User: The target is a cupin type-2 domain-containing protein from Cercospora: MQTAIQPLVWDASSIENLPDEHFVHTESEPGVRWKTLLCSSQTPSDTFTCGVAVCAPKTGKLQLHRHKSAELYHFIQGTGVVEIDGVAHPARPGSVMFIPGNAEHRVKNVSETEDLKWLYVFAVDSFGEIVYEWQEDNAELDSGTVDEVDRMKAANVSRGPGR

The starting nanobody, numbered sequentially along its chain, is: QVQLVESGGGLVQAGDSLRVSCAGSGFTFRKVVLGWFRQAPGKEREFVASIAVKGTAYYADSVRGRFTISRDNAESMMYLQMNSLKPEDTAVYYCAALDNESIGSANPNIYAYWGQGTQVTVSS

Predicted structure:
């Protein structure tokens, strides 16, 4: 006997009503919070775990880490930096980033006023398959990395004036 | 096969204490985040408390200061000590396990395993 996989549709109000999730090792001062939209325990999905993550202005960050499963980011709101294997990449609404399995990565919100928001997608069915390996991130992304992001934006034919 | 079994529910008076227990089997108990949820008649299932792999506890505002979650990894048991019980604490209490040791959540949708529930009734 088989249960057919059913479609799952979210609207904005339903997503906003979900409780926030966090990493247990940062629960007293979470740098990132998220809301899971799809995983096998919620729906019998056969391919993906995904949700929406938020880093708050000024202090919001996702600590340097790696995991075996590959990940896709699609940025919805704000301005940030994603470092992947030591290379900084600017993140703006519309940015899409593929993070290969085991690549070390971290995220920093570089705005003082807006949340950094992105969709994340893991190419695995469940959270049980995602083992986070945390790394020490001694270098600050704020000072030197912000300058690097601005230089990279200029090199990549940035959108619009006032960058 | 993963199993979670609650016990210890019952009928008590407002102001009383009660301890509910959850026995886990079929998985590596010390490597999961564990939680308690509750559901009153006609209401959505709500988060009560969770306890991380290393023992750090997280509580819903409505129970903070009155309830204490704990775990005994050697015996594969989780507990919820409920003090100063109120009629609004009346609910079926569910044990749940999140099969990722890094993530904490009040979102019931990400917990992979659930018990059958134990009834707690607090009379005024």
């Amino acid at each position: 006997m088989q249960t057919a996989i059913q479609p799952l549709v979210w609207d904005a109000s339903s997503i906003e009503n979900l409780p926030d999730e966090h990493f247990v090792h940062t629960e007293s001062e979470p740098g990132v919070r998220w809301k899971t939209l799809l995983c096998s325990s919620q729906t019998p999905s056969d391919t993906f775990t995904c949700g929406v993550a938020v880093c708050a202005p000024k202090t919001g960050k996702l600590q340097l880490h790696r995991h075996k499963s590959a990940e896709l980011y699609h940025f919805i709101q704000g301005t940030g930096v994603v470092e992947i294997d030591g290379v900084a990449h600017p993140a703006r609404p519309g940015s899409v980033m593929f993070i290969p399995g085991n690549a070390e990565h971290r995220v920093k919100n570089v705005s003082e006023t807006e949340d950094l928001k992105w969709l994340y997608v893991f190419a695995v069915d469940s959270f049980g398959e995602i083992v986070y390996e945390w790394q020490e991130d001694n270098a600050e992304l704020d000072s030197g990395t912000v300058d690097e992001v601005d230089r990279m934006k200029a090199a990549n034919v940035s959108r619009g004036p006032g960058r | 096969q993963v199993q979670l079994v609650e016990s210890g529910g019952g009928l008590v008076q407002a102001g009383d204490s009660l301890r509910v227990s959850c026995a886990g089997s079929g998985f590596t108990f010390r490597k999961v985040v564990l939680g308690w949820f509750r559901q009153a008649p006609g209401k959505e299932r709500e988060f009560v408390a969770s306890i991380a792999v290393k023992g750090t506890a997280y509580y819903a505002d409505s129970v903070r200061g009155r309830f204490t979650i704990s775990r005994d990894n050697a015996e594969s048991m989780m507990y919820l000590q409920m003090n100063s019980l109120k009629p609004e604490d009346t609910a079926v209490y569910y044990c749940a396990a999140l099969d990722n040791e890094s993530i904490g959540s009040a979102n019931p949708n990400i917990y992979a395993y659930w018990g059958q529930g134990t009834q707690v009734t607090v009379s005024s």

Expert: All structures and binding effects here are computed predictions, with no experimental measurements behind them.

User: What do Y58I and I103L do? The binder's Tyr58, in CDR2, rests on target His22, and its Ile103, in CDR3, on target Phe23, Trp34 and Phe127.

Expert: The pair is predicted to weaken binding. No reliable pose emerges, so the new contacts are unknown. Leucine branches differently from isoleucine and may fit those aromatic rings less well, but either change could be responsible.

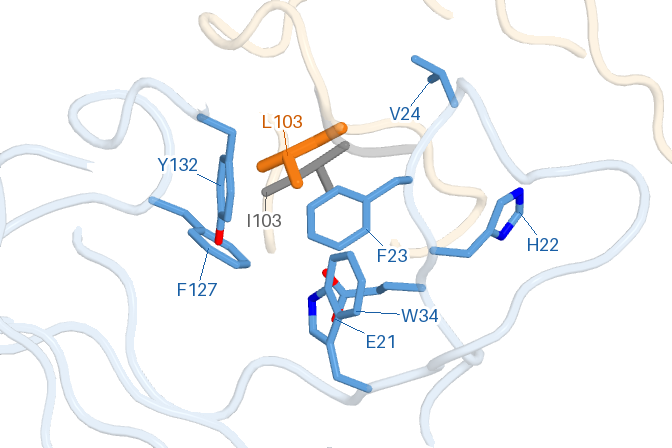
I103L near target Phe23, Trp34 and Phe127, with the old side chain gray, the new one orange and target residues blue. Throughout, dashed lines are the polar contacts of just the one model drawn; a bond that most other predictions lack is treated as absent in the text.

User: What about T56N, N100F, S105K and N107D? Thr56 touches target Glu27. In CDR3, Asn100 hydrogen-bonds to the target backbone at Phe127 and Ile130, Ser105 touches target Glu21, and Asn107 hydrogen-bonds to that glutamate.

Expert: This variant ranks worse, and its placement is uncertain. Phenylalanine cannot make Asn100's side-chain hydrogen bonds, and Asp107 might repel Glu21.

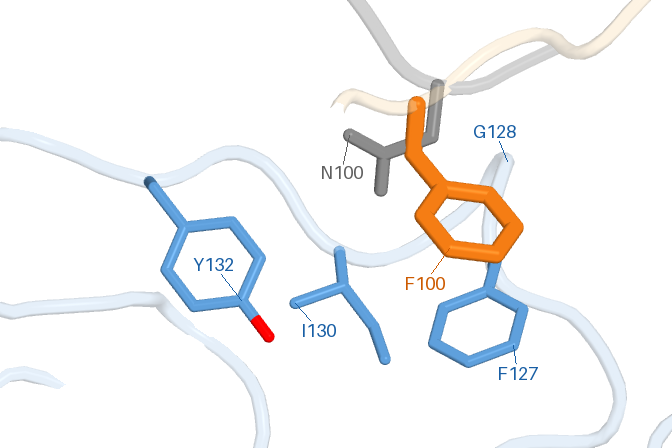
N100F, laid onto the baseline pose, near target Phe127 and Ile130.

User: And G104N, N107H, N109M and Y111T, all in CDR3? Gly104 bonds backbone to backbone with target His22, Asn107 contacts target Pro19 and Glu21, Asn109 meets target Ser41 and Gln42, and Tyr111 grazes Ser41.

Expert: The result is a poorer predicted binder. Without a dependable pose, contacts cannot explain why.

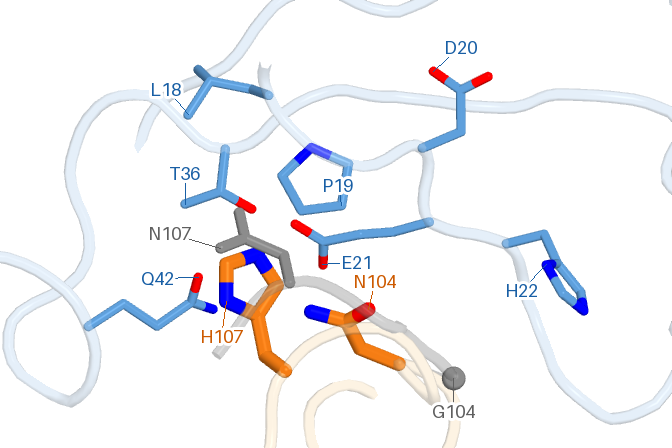
G104N and N107H near target Pro19, Glu21 and His22.

User: Suppose we make S102L and I103M. Ser102 shares a backbone hydrogen bond with target Val24 and touches target Tyr132, while Ile103 sits against the aromatic cluster.

Expert: Together they are predicted to be harmful, and the binder finds no clear position. Flexible methionine may fill the cluster less snugly than isoleucine.

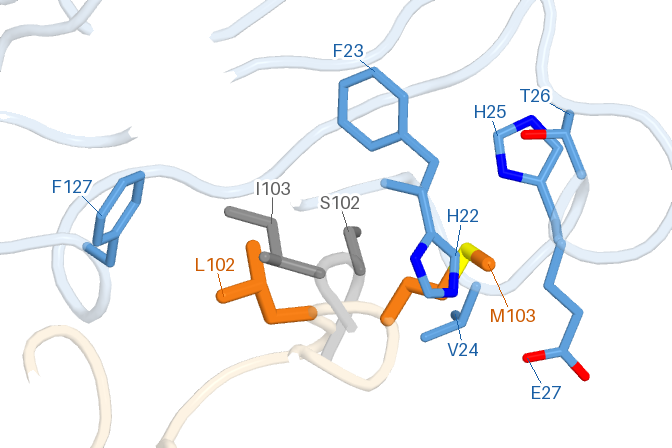
I103M and S102L, laid onto the baseline pose, near target Phe23, Val24 and Phe127.

User: How do N100W and I110V fare? Asn100 bonds to the target backbone, and Ile110, in CDR3, lies against target Glu21, Thr36 and Phe127.

Expert: They are predicted to bind worse, with no trustworthy pose. Tryptophan may be too bulky to replace the small amide, and valine offers less packing surface.

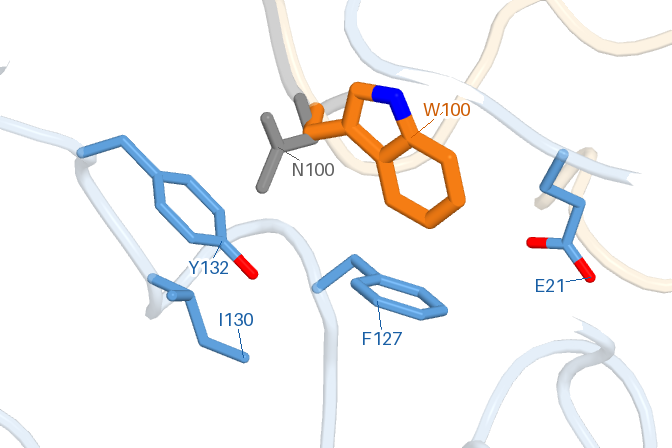
N100W, laid onto the baseline pose, near target Phe127, Ile130 and Tyr132.

User: What if I103L comes with N107Y? Ile103 contacts the target's aromatic cluster, and Asn107 its Pro19 and Glu21.

Expert: That ranks worse too, leaving the arrangement unresolved. Both leucine variants fall behind, which casts suspicion on I103L without isolating it.

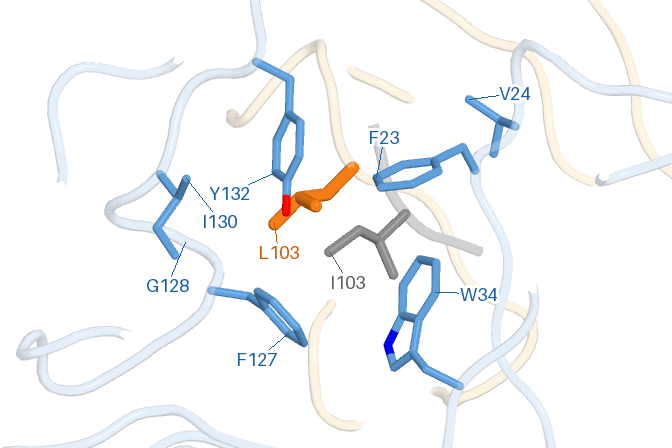
I103L near target Phe23, Trp34 and Phe127.

User: Consider T56N, E101L, I103V and N107K. Thr56 touches target Glu27, CDR3's Glu101 brushes target Val24, Ile103 meets the aromatic cluster, and Asn107 bonds to target Glu21.

Expert: The set is predicted to weaken binding, and no convincing pose forms. Valine might underfill the cluster, though the other changes confound that reading.

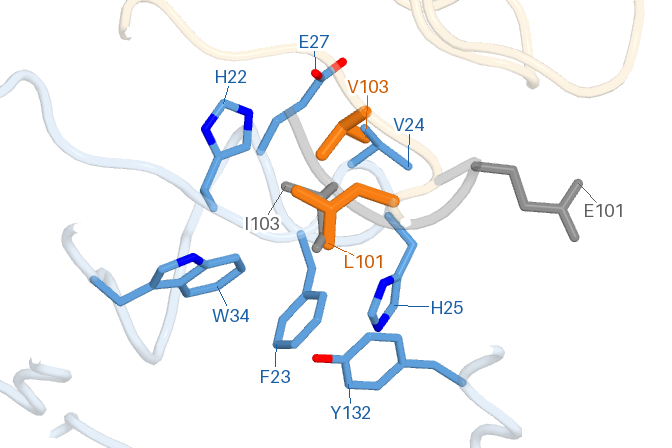
I103V and E101L, laid onto the baseline pose, near target Phe23, Val24 and Trp34.

User: What happens with Y58E and S102Q? Tyr58 rests on target His22, and Ser102 contacts target Val24 and Tyr132.

Expert: This is a better predicted binder and becomes the baseline. Glu58 only grazes His22. Gln102 keeps serine's contacts and adds a hydrogen bond to the Tyr132 backbone. Its longer reach plausibly helps, although Glu58 may contribute.

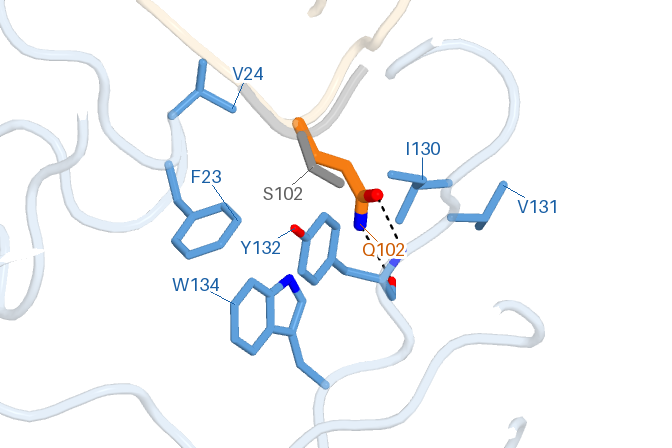
S102Q near target Val24 and Tyr132.

User: And G104M with N109Y? Gly104 hydrogen-bonds to target His22, while Asn109 bonds through its backbone to target Ser41 and touches target Gln42.

Expert: The pair is predicted to strengthen binding greatly, and both changes carry forward. Met104 keeps the backbone pairing with His22 and packs against His22 and target Val24. Tyr109 retains asparagine's contacts and adds a backbone bond with Gln42.

Elsewhere, Glu58 settles against His22 and Ile110 reaches target Cys39, while Ser105 loses a bond to target Asp20, and Asn107 and Ile110 let go of Glu21. Filling space that glycine left empty may outweigh those losses, but neither change is tested alone.

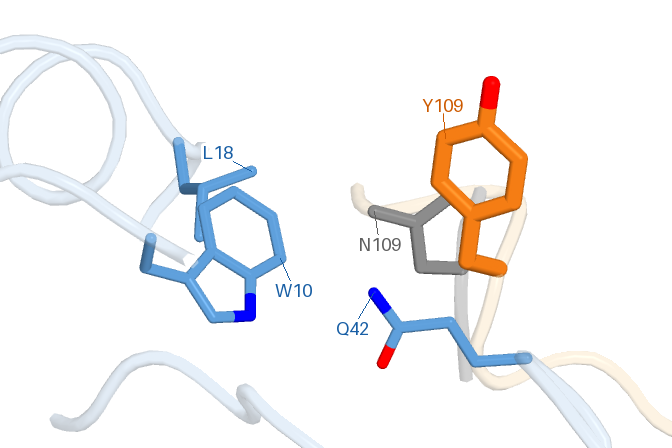
N109Y near target Trp10, Leu18 and Gln42.

User: What about R30S, V53Y, T56Y and A106P? In this baseline, Arg30 in CDR1 and Val53 and Thr56 in CDR2 make no lasting target contact. Ala106, in CDR3, touches target Pro19.

Expert: The variant ranks better, so all four join the baseline. Tyr56 packs against target Glu27 and hydrogen-bonds to the target backbone at Ser28, probably thanks to its length and hydroxyl. Pro106 stays on Pro19 and may stiffen the loop. Ser30 and Tyr53 make no consistent contact.

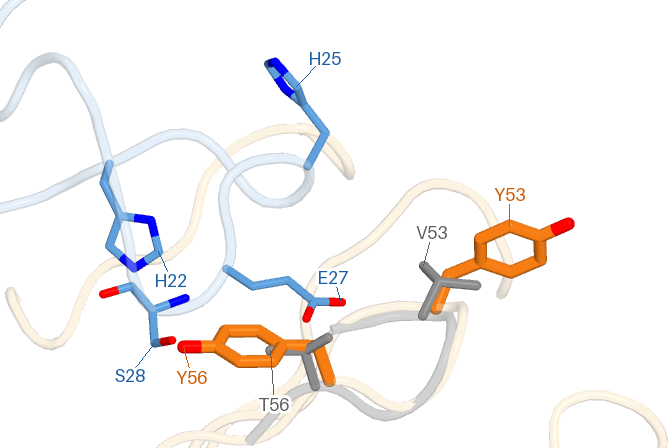
T56Y and V53Y near target Glu27 and Ser28.

User: Take V33Q, Q102P, S105T and I110F. Val33, in CDR1, brushes target Val24, Gln102 bonds to target Val24 and Tyr132, Ser105 bonds to target Glu21, and Ile110 touches target Thr36.

Expert: These are predicted to be very harmful, and the pose becomes uncertain. Proline has neither a backbone NH nor glutamine's amide, so it could disrupt the bonding at 102.

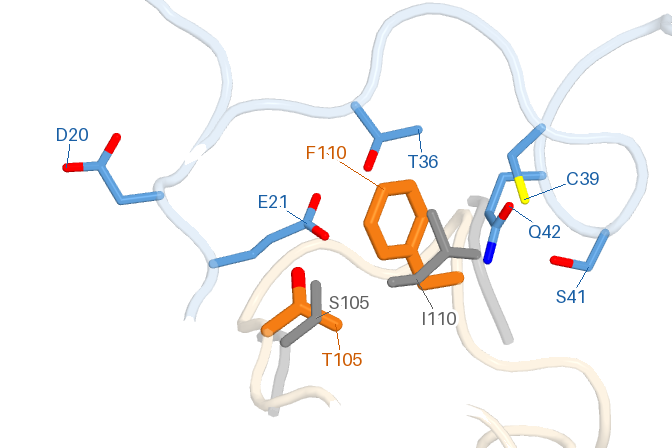
I110F and S105T near target Glu21 and Thr36.

User: How about Q102R and M104Y? Gln102 engages target Val24 and Tyr132, and Met104 lies across target His22 and Val24.

Expert: The variant is predicted to bind far worse. The backbone pairings survive, but Arg102 loses Tyr132 and Tyr104 loses Val24. Tyr56 also releases target Glu27 and Ser28, and Asn100 loses its bond to target Phe127. The larger side chains may shift the whole binder.

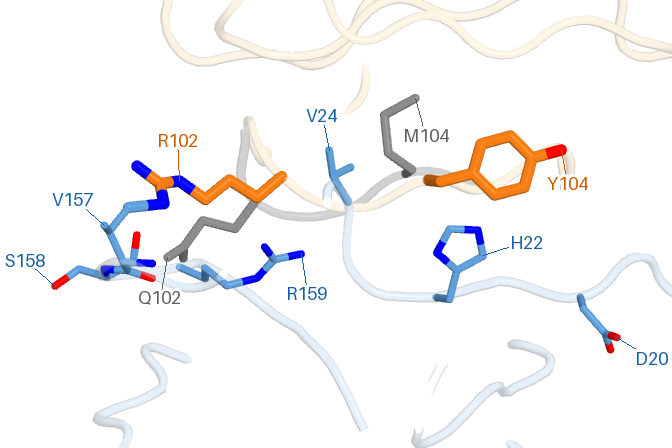
Q102R and M104Y near target His22 and Val24, with the old binder laid onto the new pose.

User: And Q102E with N107D? Gln102 bonds to the target backbone at Val24 and Tyr132, and Asn107 rests on target Pro19.

Expert: They rank worse. Glu102 still contacts both residues but trades the Tyr132 hydrogen bond for one with target Trp134, perhaps because a carboxylate cannot donate as an amide does. Asp107 stays on Pro19 but sits near target Glu21, where repulsion is likely. Tyr56 gains target His22 and loses its Ser28 bond.

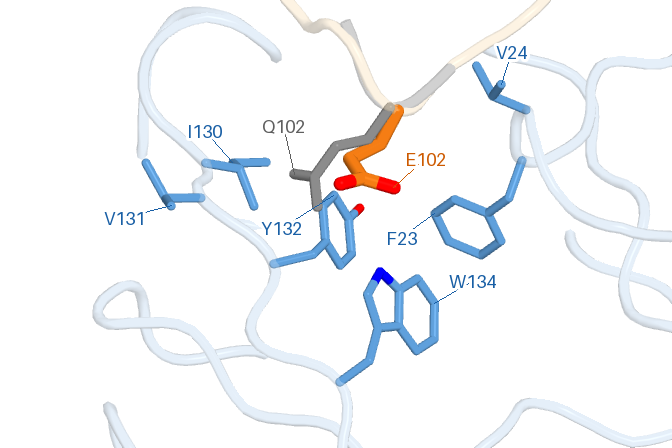
Q102E near target Tyr132 and Trp134.

User: What do V33L, N100L, I103Q and N107P do? Val33 grazes target Val24, Asn100 bonds to target Phe127 and Ile130, Ile103 now touches target Trp34 and Phe127, and Asn107 touches target Pro19.

Expert: This is a much poorer predicted binder, with no reliable placement. Putting a nonpolar group at a hydrogen-bonding site and a polar one against aromatic rings may mismatch both.

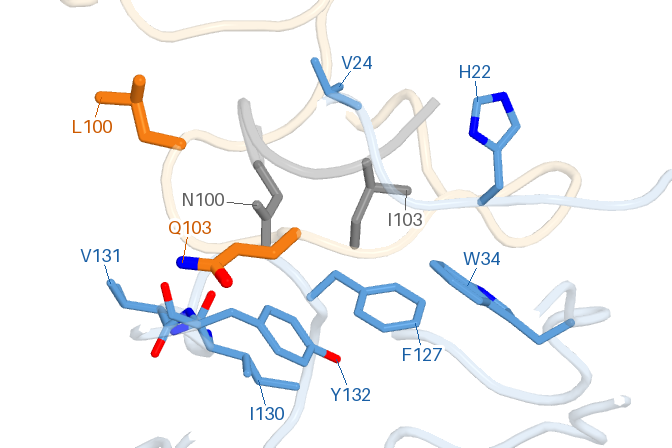
I103Q and N100L, laid onto the baseline pose, near target Trp34, Phe127 and Ile130.

User: What if Y56F accompanies Q102R? Tyr56 contacts target Glu27 and Ser28, and Gln102 contacts target Val24 and Tyr132.

Expert: Predicted binding weakens sharply. Phe56, lacking the hydroxyl, loses both partners and merely brushes target His22 and His25. Arg102 keeps only the Val24 backbone bond. Both arginine variants lose Tyr132, suggesting a poor fit, though both lose the contacts at 56 too.

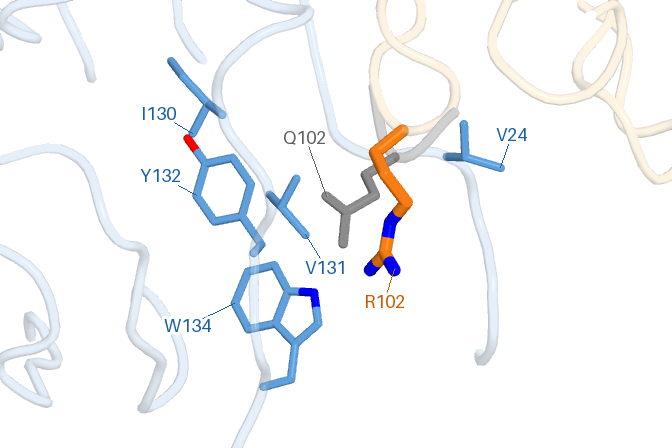
Q102R near target Val24 and Tyr132.

User: Consider M104L and I110K. Met104 covers target His22 and Val24, and Ile110 touches target Thr36.

Expert: The pair is predicted to be harmful. Yet Leu104 keeps methionine's contacts, and Lys110 forms a salt bridge with target Glu21, hydrogen-bonds to Thr36 and touches target Cys39 and Phe127. Tyr56 loses its Ser28 bond. That loss, or the cost of partly burying a charge, might offset the gains.

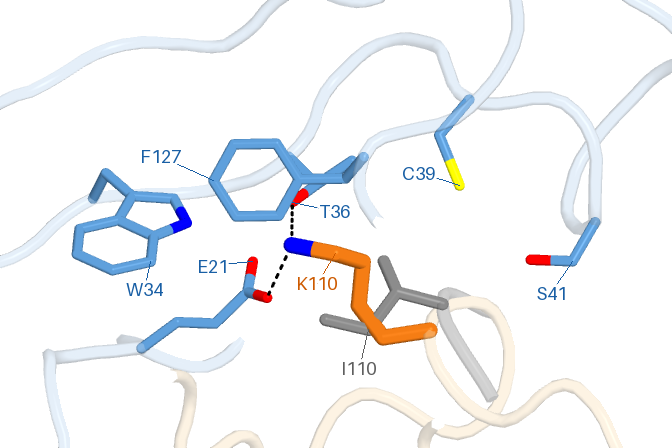
I110K near target Glu21, Thr36, Cys39 and Phe127.

User: And Y56N with N107Y? Tyr56 reaches target Glu27 and Ser28, and Asn107 touches target Pro19.

Expert: The variant ranks worse. Asn56 touches and hydrogen-bonds to Glu27 but misses Ser28. Tyr107 spreads over target Leu18, Pro19, Glu21, Lys35 and Thr36 and bonds to the Pro19 backbone, while Tyr109 gains target Thr36 and Cys39. The added contacts do not explain the result, though losing the Ser28 bond may contribute.

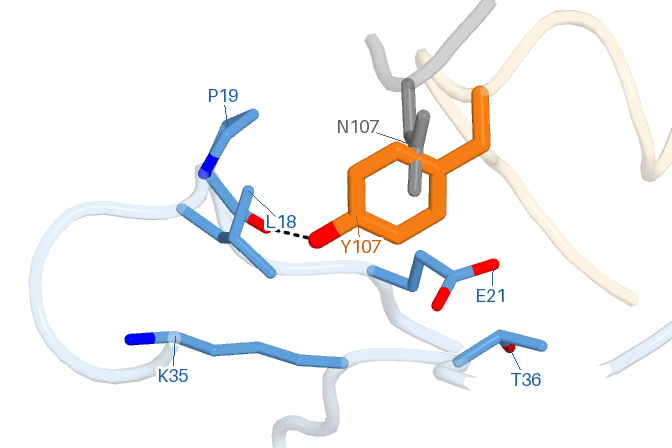
N107Y near target Leu18, Pro19, Glu21, Lys35 and Thr36.

User: Which design comes out best, and what does this target want?

Expert: The best carries R30S, V53Y, T56Y, Y58E, S102Q, G104M, A106P and N109Y. It has a confidently modelled interface and is predicted to bind far better than the start: QVQLVESGGGLVQAGDSLRVSCAGSGFTFSKVVLGWFRQAPGKEREFVASIAYKGYAEYADSVRGRFTISRDNAESMMYLQMNSLKPEDTAVYYCAALDNEQIMSPNPYIYAYWGQGTQVTVSS

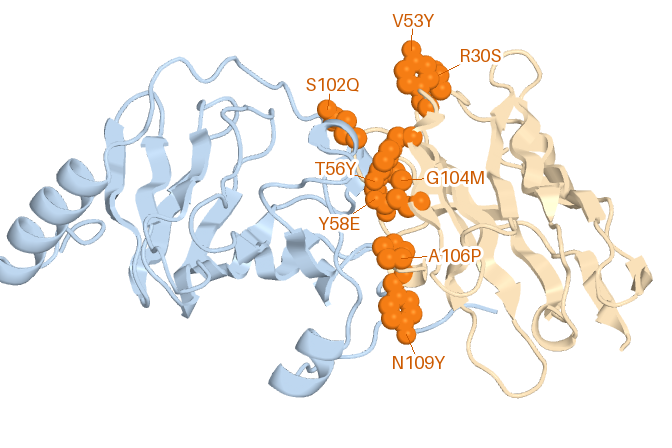
The final complex, with the target pale blue, the binder pale orange and side chains that differ from the start as orange spheres.

Every variant combines changes, so preferences at single positions are inferences. The predictions favor a CDR3 that pairs its backbone with target His22 and Val24. Along it, they favor small polar Asn100 for the target backbone at Phe127 and Ile130, branched hydrophobic Ile103 against target Trp34 and Phe127, a neutral amide at 102 reaching target Tyr132, and flexible, nonpolar Met104 over His22 and Val24.

Around that core, they favor Ser105 at target Glu21, Pro106 and Asn107 at target Pro19, Tyr109 by target Ser41 and Gln42, and Ile110 on target Thr36. In CDR2, Ala52 touches Val24, Glu58 hydrogen-bonds to His22, and tyrosine at 56 reaches target Glu27 and Ser28.

They argue against replacing Asn100 or Ile103, putting proline or a charge at 102, placing an acid near Glu21, or giving up the Ser28 bond. Extra contacts alone do not ensure better predicted binding.